Editing a nanobody against the nucleoid-associated protein CMJ77_07345

The target, from the Planctomycetales nucleoid-associated protein CMJ77_07345: MRQAQEMGGRMQEINEQLKVKRVQGEAGGGMVRVEANGLGEILKVTIEPSLIERQELEMIEDLVPAAVNQALRNAKEAHAELMKSLTDGFELPGLDEAMAKFTGGGNITD

The starting binder, a nanobody of 122 residues: QVQLVESGGGSAQPGGSLRLSCAVSGSISDIDSVGWFRQAPGKQRELVARIIKIIDLTNYADSVKGRFTISRDNGWNTVYLQSNSLKPEDSAVYYCNVRADRPFSPKQYDYWGQGTQVTVSS

The two are predicted to dock like this:
Amino acid sequence: MRQAQEMGGRMQEINEQLKVKRVQGEAGGGMVRVEANGLGEILKVTIEPSLIERQELEMIEDLVPAAVNQALRNAKEAHAELMKSLTDGFELPGLDEAMAKFTGGGNITD
Amino acid sequence: QVQLVESGGGSAQPGGSLRLSCAVSGSISDIDSVGWFRQAPGKQRELVARIIKIIDLTNYADSVKGRFTISRDNGWNTVYLQSNSLKPEDSAVYYCNVRADRPFSPKQYDYWGQGTQVTVSS
Repeated sequence: MRQAQEMGGRMQEINEQLKVKRVQGEAGGGMVRVEANGLGEILKVTIEPSLIERQELEMIEDLVPAAVNQALRNAKEAHAELMKSLTDGFELPGLDEAMAKFTGGGNITD
Repeated sequence: QVQLVESGGGSAQPGGSLRLSCAVSGSISDIDSVGWFRQAPGKQRELVARIIKIIDLTNYADSVKGRFTISRDNGWNTVYLQSNSLKPEDSAVYYCNVRADRPFSPKQYDYWGQGTQVTVSS
């Protein structure tokens, strides 16, 4: 009972750490850059001014999703790395179940 | 730049105690965890104890649970391992580890000390 409450509080602290964690995605050699946190929230999009000046709308529309998808992949990796470090060499009650829910939801690897 | 220097190793009798220290010099921002690993001859390096900073969680290898205590100062500039009830099986080179956040990357930095020998007579 007390251990379950402490683990629940610690999972909330882990989510706060993920919220503070920063990852980045980019496309077009850096012409579009995207910052996200470890929860997968997009925080900032930076577009090279020359794309704006040249009215390269179609290129912007192609590069933004590419940069966002890269940032989101990196956010998922950061989440996985944090969870892996919590179990690195040790068994933590309840954490294996949380990780299985996160990583094993629809992921089928042969 | 960043250096981890272990001290406090040496020889002990079975049942004795040693206190290991790890001084962290240089600038490390955003520490994720600090810990101690050890490597005995012919074996792989193994985790002994770790403090995960954000959740203030301490983890111990089963082989040292109840005998070893990891701690740190308030500034995270020094990490300690109080090693009690020592056994010959605890003989190894002990390494300090600091894992730190790498900005804008899912990966982390790992920093390692040079190691300090602990020898428990049989």

The target site included a helical stretch around Arg10 and Ile14, Lys21 and the strand residues Arg22 to Gln24 and Glu35, helical residues from Asn74 to Leu86, and a loop from Asp88 to Leu92. Numbering runs sequentially along each chain and follows no antibody scheme.

All structures and binding effects here were computed, not measured. Each mutant was made by editing the best binder so far, called the reference, and was compared with it. The first reference was the starting nanobody, which could not be placed reliably on the target.

With isoleucine 54 to serine in CDR2, plus arginine 99 to asparagine and serine 105 to isoleucine in CDR3, the first mutant was predicted to bind worse. Neither it nor the reference had a dependable pose, so contacts could not explain the decline.

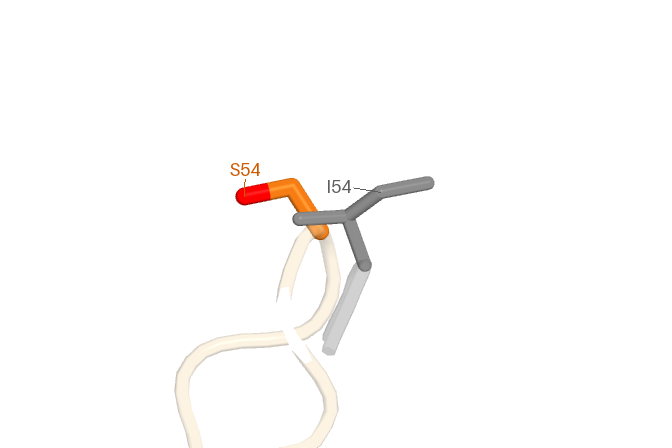
Isoleucine 54 to serine, with the old binder laid onto the new pose; close-ups show old side chains in gray, new ones in orange and target residues in blue, though none is near enough here. Here and below, any dashes link polar atoms that lie close in one sampled model; the text follows the consensus of the predictions, so the two can differ.

Next came arginine 99 to histidine alone, which hurt predicted binding. A long, positive CDR3 side chain became a shorter, mostly neutral ring, but the binder's placement remained uncertain, and the edit was dropped.

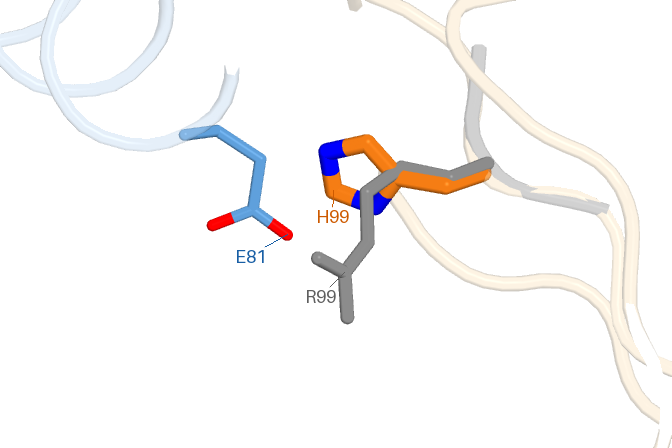
Arginine 99 to histidine near the target's Glu81, with the old binder laid onto the new pose.

The mutant carrying arginine 102 to glutamine and phenylalanine 104 to leucine performed on a par with the reference in the predictions. Removing a charge and an aromatic ring from CDR3 produced no trustworthy pose, and the reference stayed.

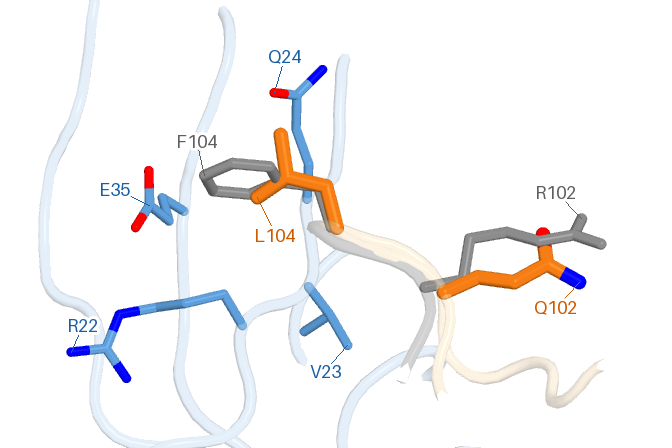
Phenylalanine 104 to leucine and arginine 102 to glutamine, by the target's Arg22, Val23, Gln24 and Glu35.

With isoleucine 54 to glutamine and isoleucine 55 to valine, the modelled hold on the target was looser than the reference's. Both edits reduced the hydrophobic surface of CDR2, but there were no reliable contacts to interpret. Neither was kept.

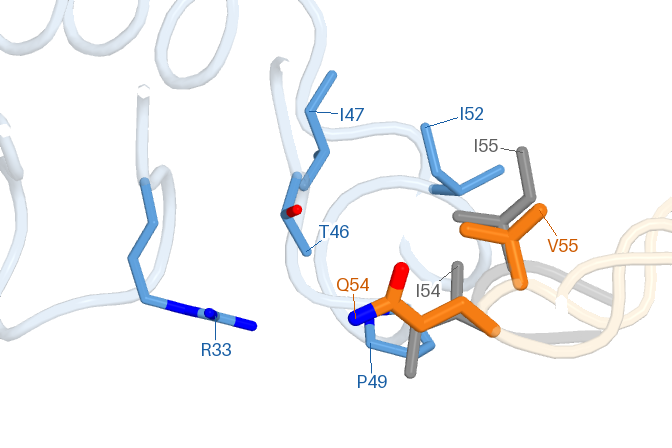
Isoleucine 55 to valine and isoleucine 54 to glutamine near the target's Arg33, Thr46 and Ile47, with the old binder laid onto the new pose.

For arginine 102 to valine with phenylalanine 104 to tryptophan, predicted binding improved, and this mutant became the reference. A credible pose now emerged. In CDR3, Val102 made a backbone hydrogen bond to the target's Lys21. Trp104 formed a backbone-to-backbone hydrogen bond with the target's Arg22 and lay against Arg22, Gln24 and Glu35. Since glutamine and leucine here had changed little, a broad indole may have covered the strand surface better, or valine may have favored an extended backbone. Neither edit was tested alone.

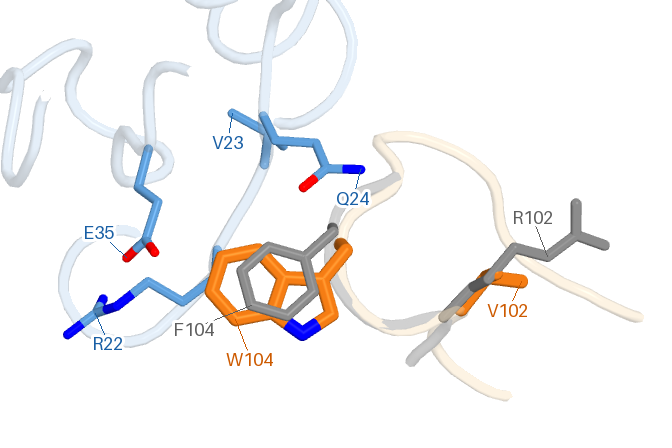
Phenylalanine 104 to tryptophan and arginine 102 to valine, by the target's Arg22, Val23, Gln24 and Glu35.

Serine 105 to aspartate, proline 106 to glutamine and glutamine 108 to asparagine together hurt predicted binding badly and were discarded. In the reference's CDR3, Ser105 had made a backbone hydrogen bond to the target's Lys21, Pro106 had rested on its Asn74, Glu77 and Ala78, and Gln108 had grazed its Glu81 and Ser85. The mutant had no reliable pose, perhaps because the loop lost proline's rigidity while gaining negative charge near an acidic helix.

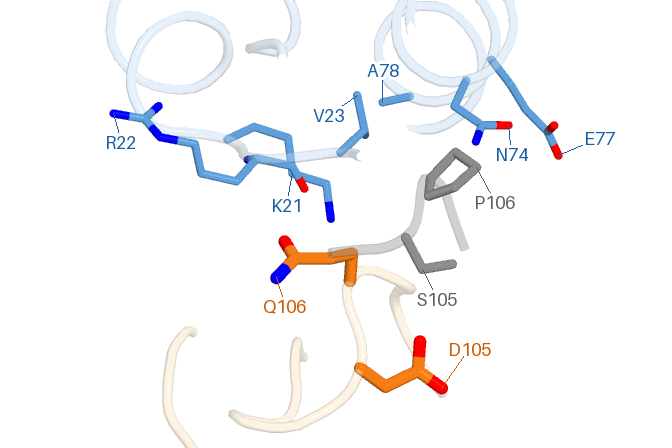
Proline 106 to glutamine and serine 105 to aspartate, laid onto the earlier pose by the target's Lys21, Asn74, Glu77 and Ala78.

The mutant with isoleucine 52 to leucine, isoleucine 55 to phenylalanine and glutamine 108 to serine was computed to outperform the reference and replaced it. In CDR2, Ile52 had touched only the target's Leu86, whereas Leu52 also reached Ser85 and Phe90. Phe55 kept isoleucine's contacts with the target's Arg10, Ile14 and Leu86 and added Glu13. The binder's Ile54 now met Leu86 too, while Ser108 had no steady partner. Fuller hydrophobic packing plausibly outweighed two losses, the binder's Leu57 contact with Arg10 and its Arg99 salt bridge to Asp88.

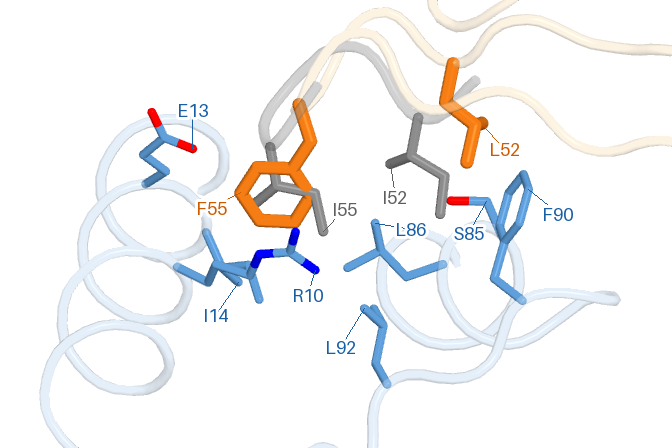
Isoleucine 55 to phenylalanine and isoleucine 52 to leucine, among the target's Arg10, Glu13, Ile14, Leu86 and Phe90.

After leucine 52 to glycine and serine 105 to alanine, the predicted hold was far looser, so the reference stood. The binder could no longer be placed with confidence. Glycine left no side chain to cover the target's Leu86 and Phe90, a likely cost. Alanine could in principle keep the backbone bond to the target's Lys21, but its effect was not isolated.

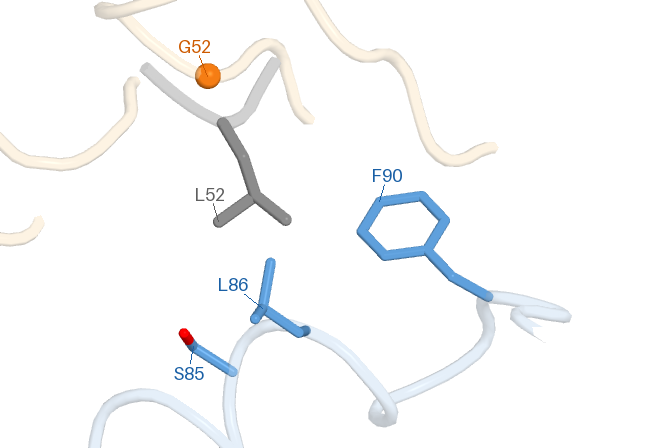
Leucine 52 to glycine, laid onto the earlier pose by the target's Ser85, Leu86 and Phe90.

For aspartate 32 to isoleucine in CDR1, computed binding was better, and the edit was carried forward. Asp32 had made no lasting contact, and Ile32 only brushed the target's Ser85. Elsewhere, the binder's Ser108 gained hydrogen bonds and packing with the target's Glu81, while its Leu52 left Ser85 and its Ile54 left Leu86. The benefit may have been largely indirect, from removing a negative charge near an acidic surface and letting CDR3 settle.

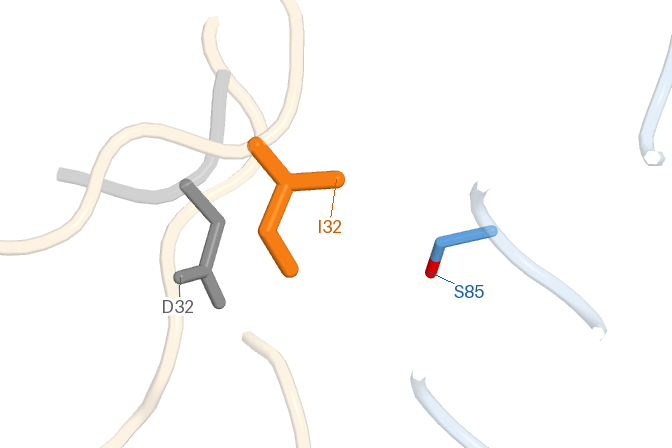
Aspartate 32 to isoleucine beside the target's Ser85.

Then came phenylalanine 55 to isoleucine, tryptophan 104 to tyrosine and serine 108 to glycine, which weakened predicted binding and were not kept. Ile55 touched the target's Glu13 but lost phenylalanine's reach to Leu92. Tyr104 preserved the backbone bond with the target's Arg22 but missed Val23, and Gly108 gave up the bonds to its Glu81. The binder's Arg50 and Leu52 also parted from the target's Phe90. Smaller side chains seemed to thin the interface in several places at once.

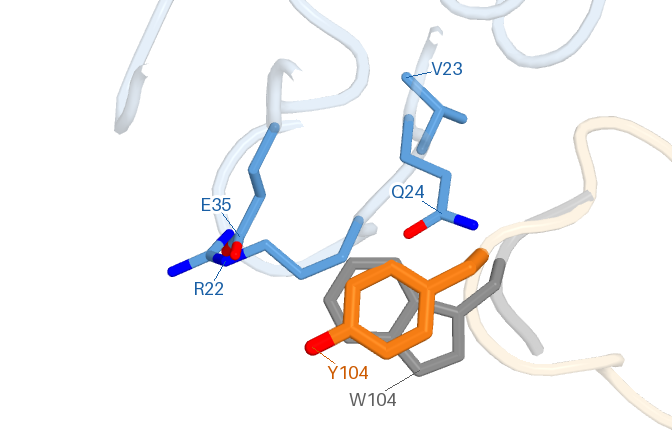
Tryptophan 104 to tyrosine, by the target's Arg22, Val23, Gln24 and Glu35.

The mutant combining isoleucine 51 to leucine, leucine 52 to phenylalanine and arginine 99 to histidine performed far worse in the predictions and was set aside. The pose shifted. Phe52 still met the target's Leu86, but binder positions 50, 51 and 52 all lost touch with its Phe90. Arg99, whose salt bridge to the target's Asp88 had reappeared in the reference, gave way to a histidine that only skimmed Ser85. The ring at 52 may have been too bulky for leucine's place.

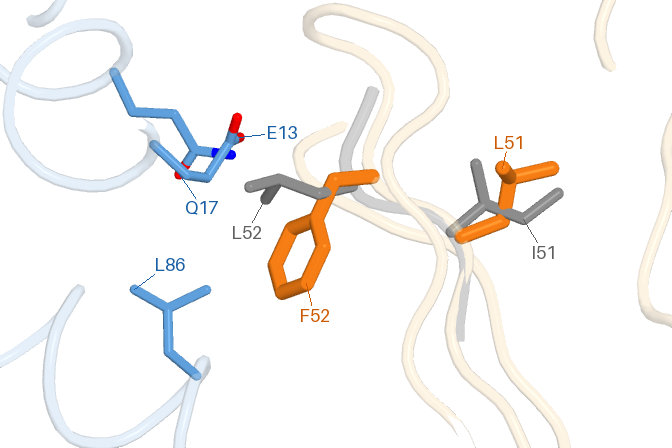
Leucine 52 to phenylalanine and isoleucine 51 to leucine near the target's Glu13, Gln17 and Leu86, with the old binder laid onto the new pose.

With arginine 99 to histidine alone, the modelled hold was firmer, making this mutant the reference. His99 traded the salt bridge with the target's Asp88 for a hydrogen bond and packing with Ser85, while the binder's Ile54 lost contact with Gln17. A compact polar ring apparently suited the small serine. This pointed to the CDR2 edits as the previous mutant's likely problem. The same edit had hurt the starting nanobody, so its value depended on the surrounding design.

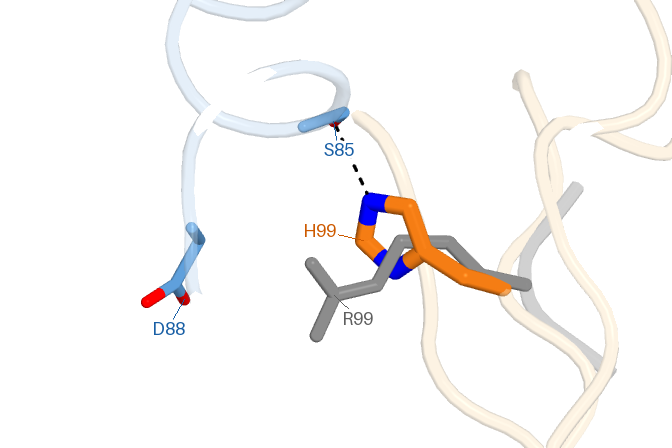
Arginine 99 to histidine, by the target's Ser85 and Asp88.

For threonine 58 to tyrosine in CDR2, predicted binding was about the same, and threonine stayed. Thr58 had scarcely reached the target's Phe90, and Tyr58 found no consistent partner, suggesting a peripheral position. New contacts from the binder's Ile54 to Gln17 and its Phe55 to Leu86 brought no clear benefit.

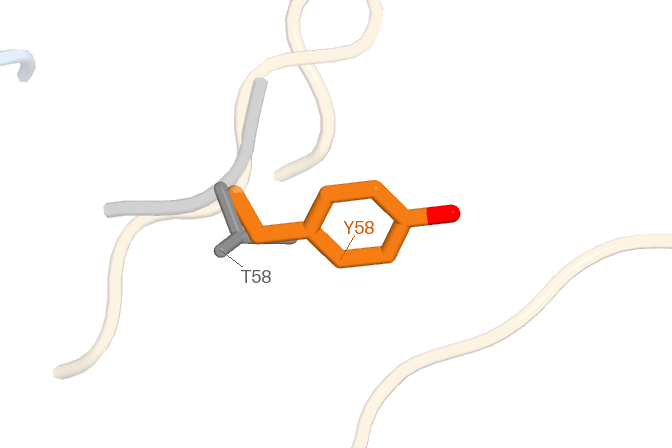
Threonine 58 to tyrosine, with no target residue near enough to draw.

Lysine 53 to glutamine in CDR2, paired with alanine 100 to leucine in CDR3, hurt predicted binding greatly and was rejected. Neither original residue had steadily touched the target, nor did Leu100. Gln53 gained a hydrogen bond to the target's Gln17, but Ser85 lost its packing with the binder's Ile32 and its bond with His99, and the target's Glu81 lost the backbone bond from Ser108. Extra bulk at 100 may have disturbed these neighbors.

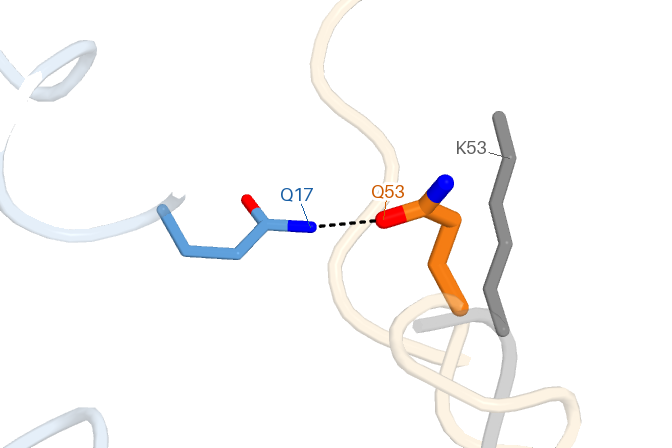
Lysine 53 to glutamine beside the target's Gln17.

The mutant with isoleucine 32 to phenylalanine, serine 105 to threonine and serine 108 to glycine fell far below the reference in computed binding and was dropped. Thr105 retained the backbone bond to the target's Lys21. However, Phe32 lay against the target's Gln17 instead of Ser85, and Gly108 kept only a faint touch on Glu81. The binder's His99 also lost its bond to Ser85, and its Phe55 left Leu92. Both mutants with glycine at 108 thus lost the Glu81 bonds, though neither isolated that edit.

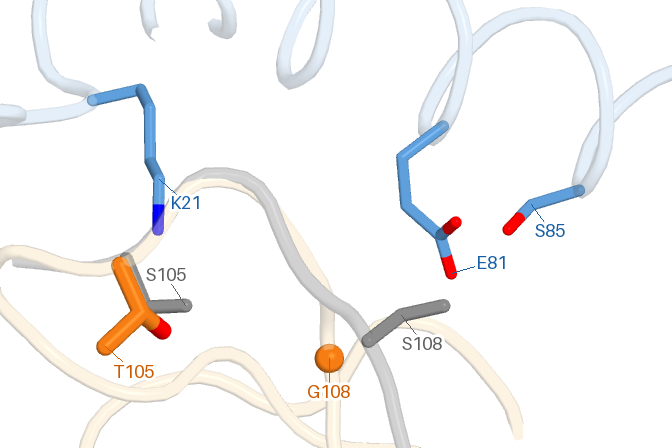
Serine 105 to threonine and serine 108 to glycine, by the target's Lys21, Glu81 and Ser85.

With arginine 50 to leucine, phenylalanine 55 to tyrosine and asparagine 59 to tryptophan, the expected hold was far looser, and the reference stood. In CDR2, Arg50 and Asn59 had hydrogen bonded to the target's backbone at Asp88 and Gly89 respectively, and both had leaned on its Phe90. No dependable pose remained. The replacements probably could not reproduce those bonds, and tyrosine added a hydroxyl to a ring that had met the target's nonpolar Ile14 and Leu92.

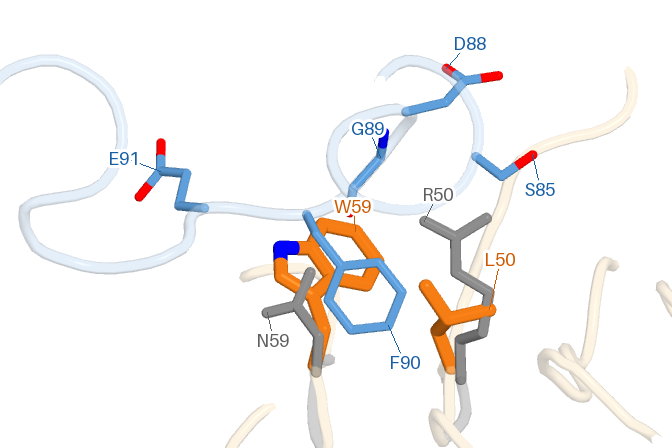
Arginine 50 to leucine and asparagine 59 to tryptophan, laid onto the earlier pose by the target's Asp88, Gly89 and Phe90.

For arginine 50 to isoleucine, tryptophan 104 to aspartate and proline 106 to methionine, predicted binding was far worse, and none was kept. The edits removed the arginine bonded to the target's Asp88, the indole covering its strands and the proline seated on its Asn74, Glu77 and Ala78. Any of these losses could have left the pose as uncertain as it became.

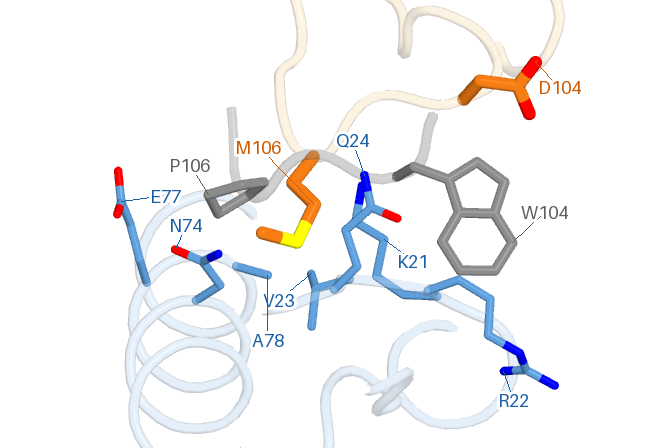
Proline 106 to methionine and tryptophan 104 to aspartate, laid onto the earlier pose by the target's Arg22, Gln24, Asn74 and Glu77.

The best design overall was the reference established by arginine 99 to histidine. It also carried aspartate 32 to isoleucine, isoleucine 52 to leucine, isoleucine 55 to phenylalanine, arginine 102 to valine, phenylalanine 104 to tryptophan and glutamine 108 to serine. It was predicted to bind far better than the start, with moderate confidence in the modelled interface.

Its sequence: QVQLVESGGGSAQPGGSLRLSCAVSGSISDIISVGWFRQAPGKQRELVARILKIFDLTNYADSVKGRFTISRDNGWNTVYLQSNSLKPEDSAVYYCNVHADVPWSPKSYDYWGQGTQVTVSS

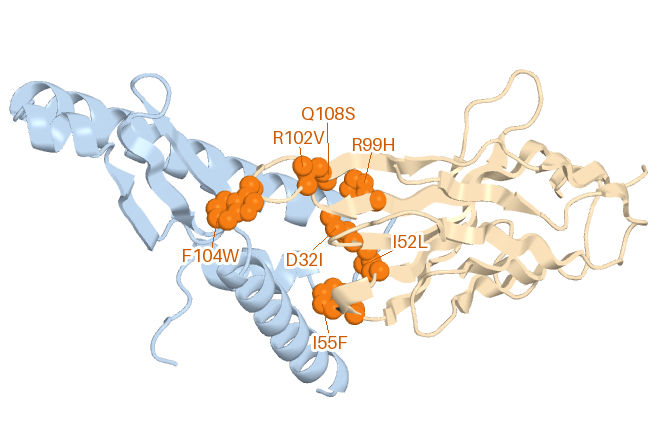
The final complex, with the target pale blue, the binder pale orange and side chains that differ from the start as orange spheres.

The predictions favored a CDR3 that spanned the target's strands and acidic helix. Tryptophan at 104 covered the target's Arg22, Val23, Gln24 and Glu35, with proline at 106 against the helix. The binder's Val102 and Ser105 made backbone bonds to Lys21, and its Asp101 and Lys107 formed salt bridges with Lys21 and Glu77, though those two were never edited. Farther along the helix, the favored residues were serine at 108 for the target's Glu81, and histidine at 99 and isoleucine at 32 for its Ser85. Only those last two gains were isolated by single edits.

In CDR2, the predictions favored leucine at 52 on the target's Leu86 and Phe90, phenylalanine at 55 by its Ile14 and Leu92, and hydrogen bond donors at 50 and 59 for its loop backbone. They disfavored aspartate at 32 and, on the weaker evidence of combined edits, glycine at 52 or 108, phenylalanine at 32 or 52, added bulk at 100, smaller side chains at 104, and the loss of the binder's Arg50 or Pro106.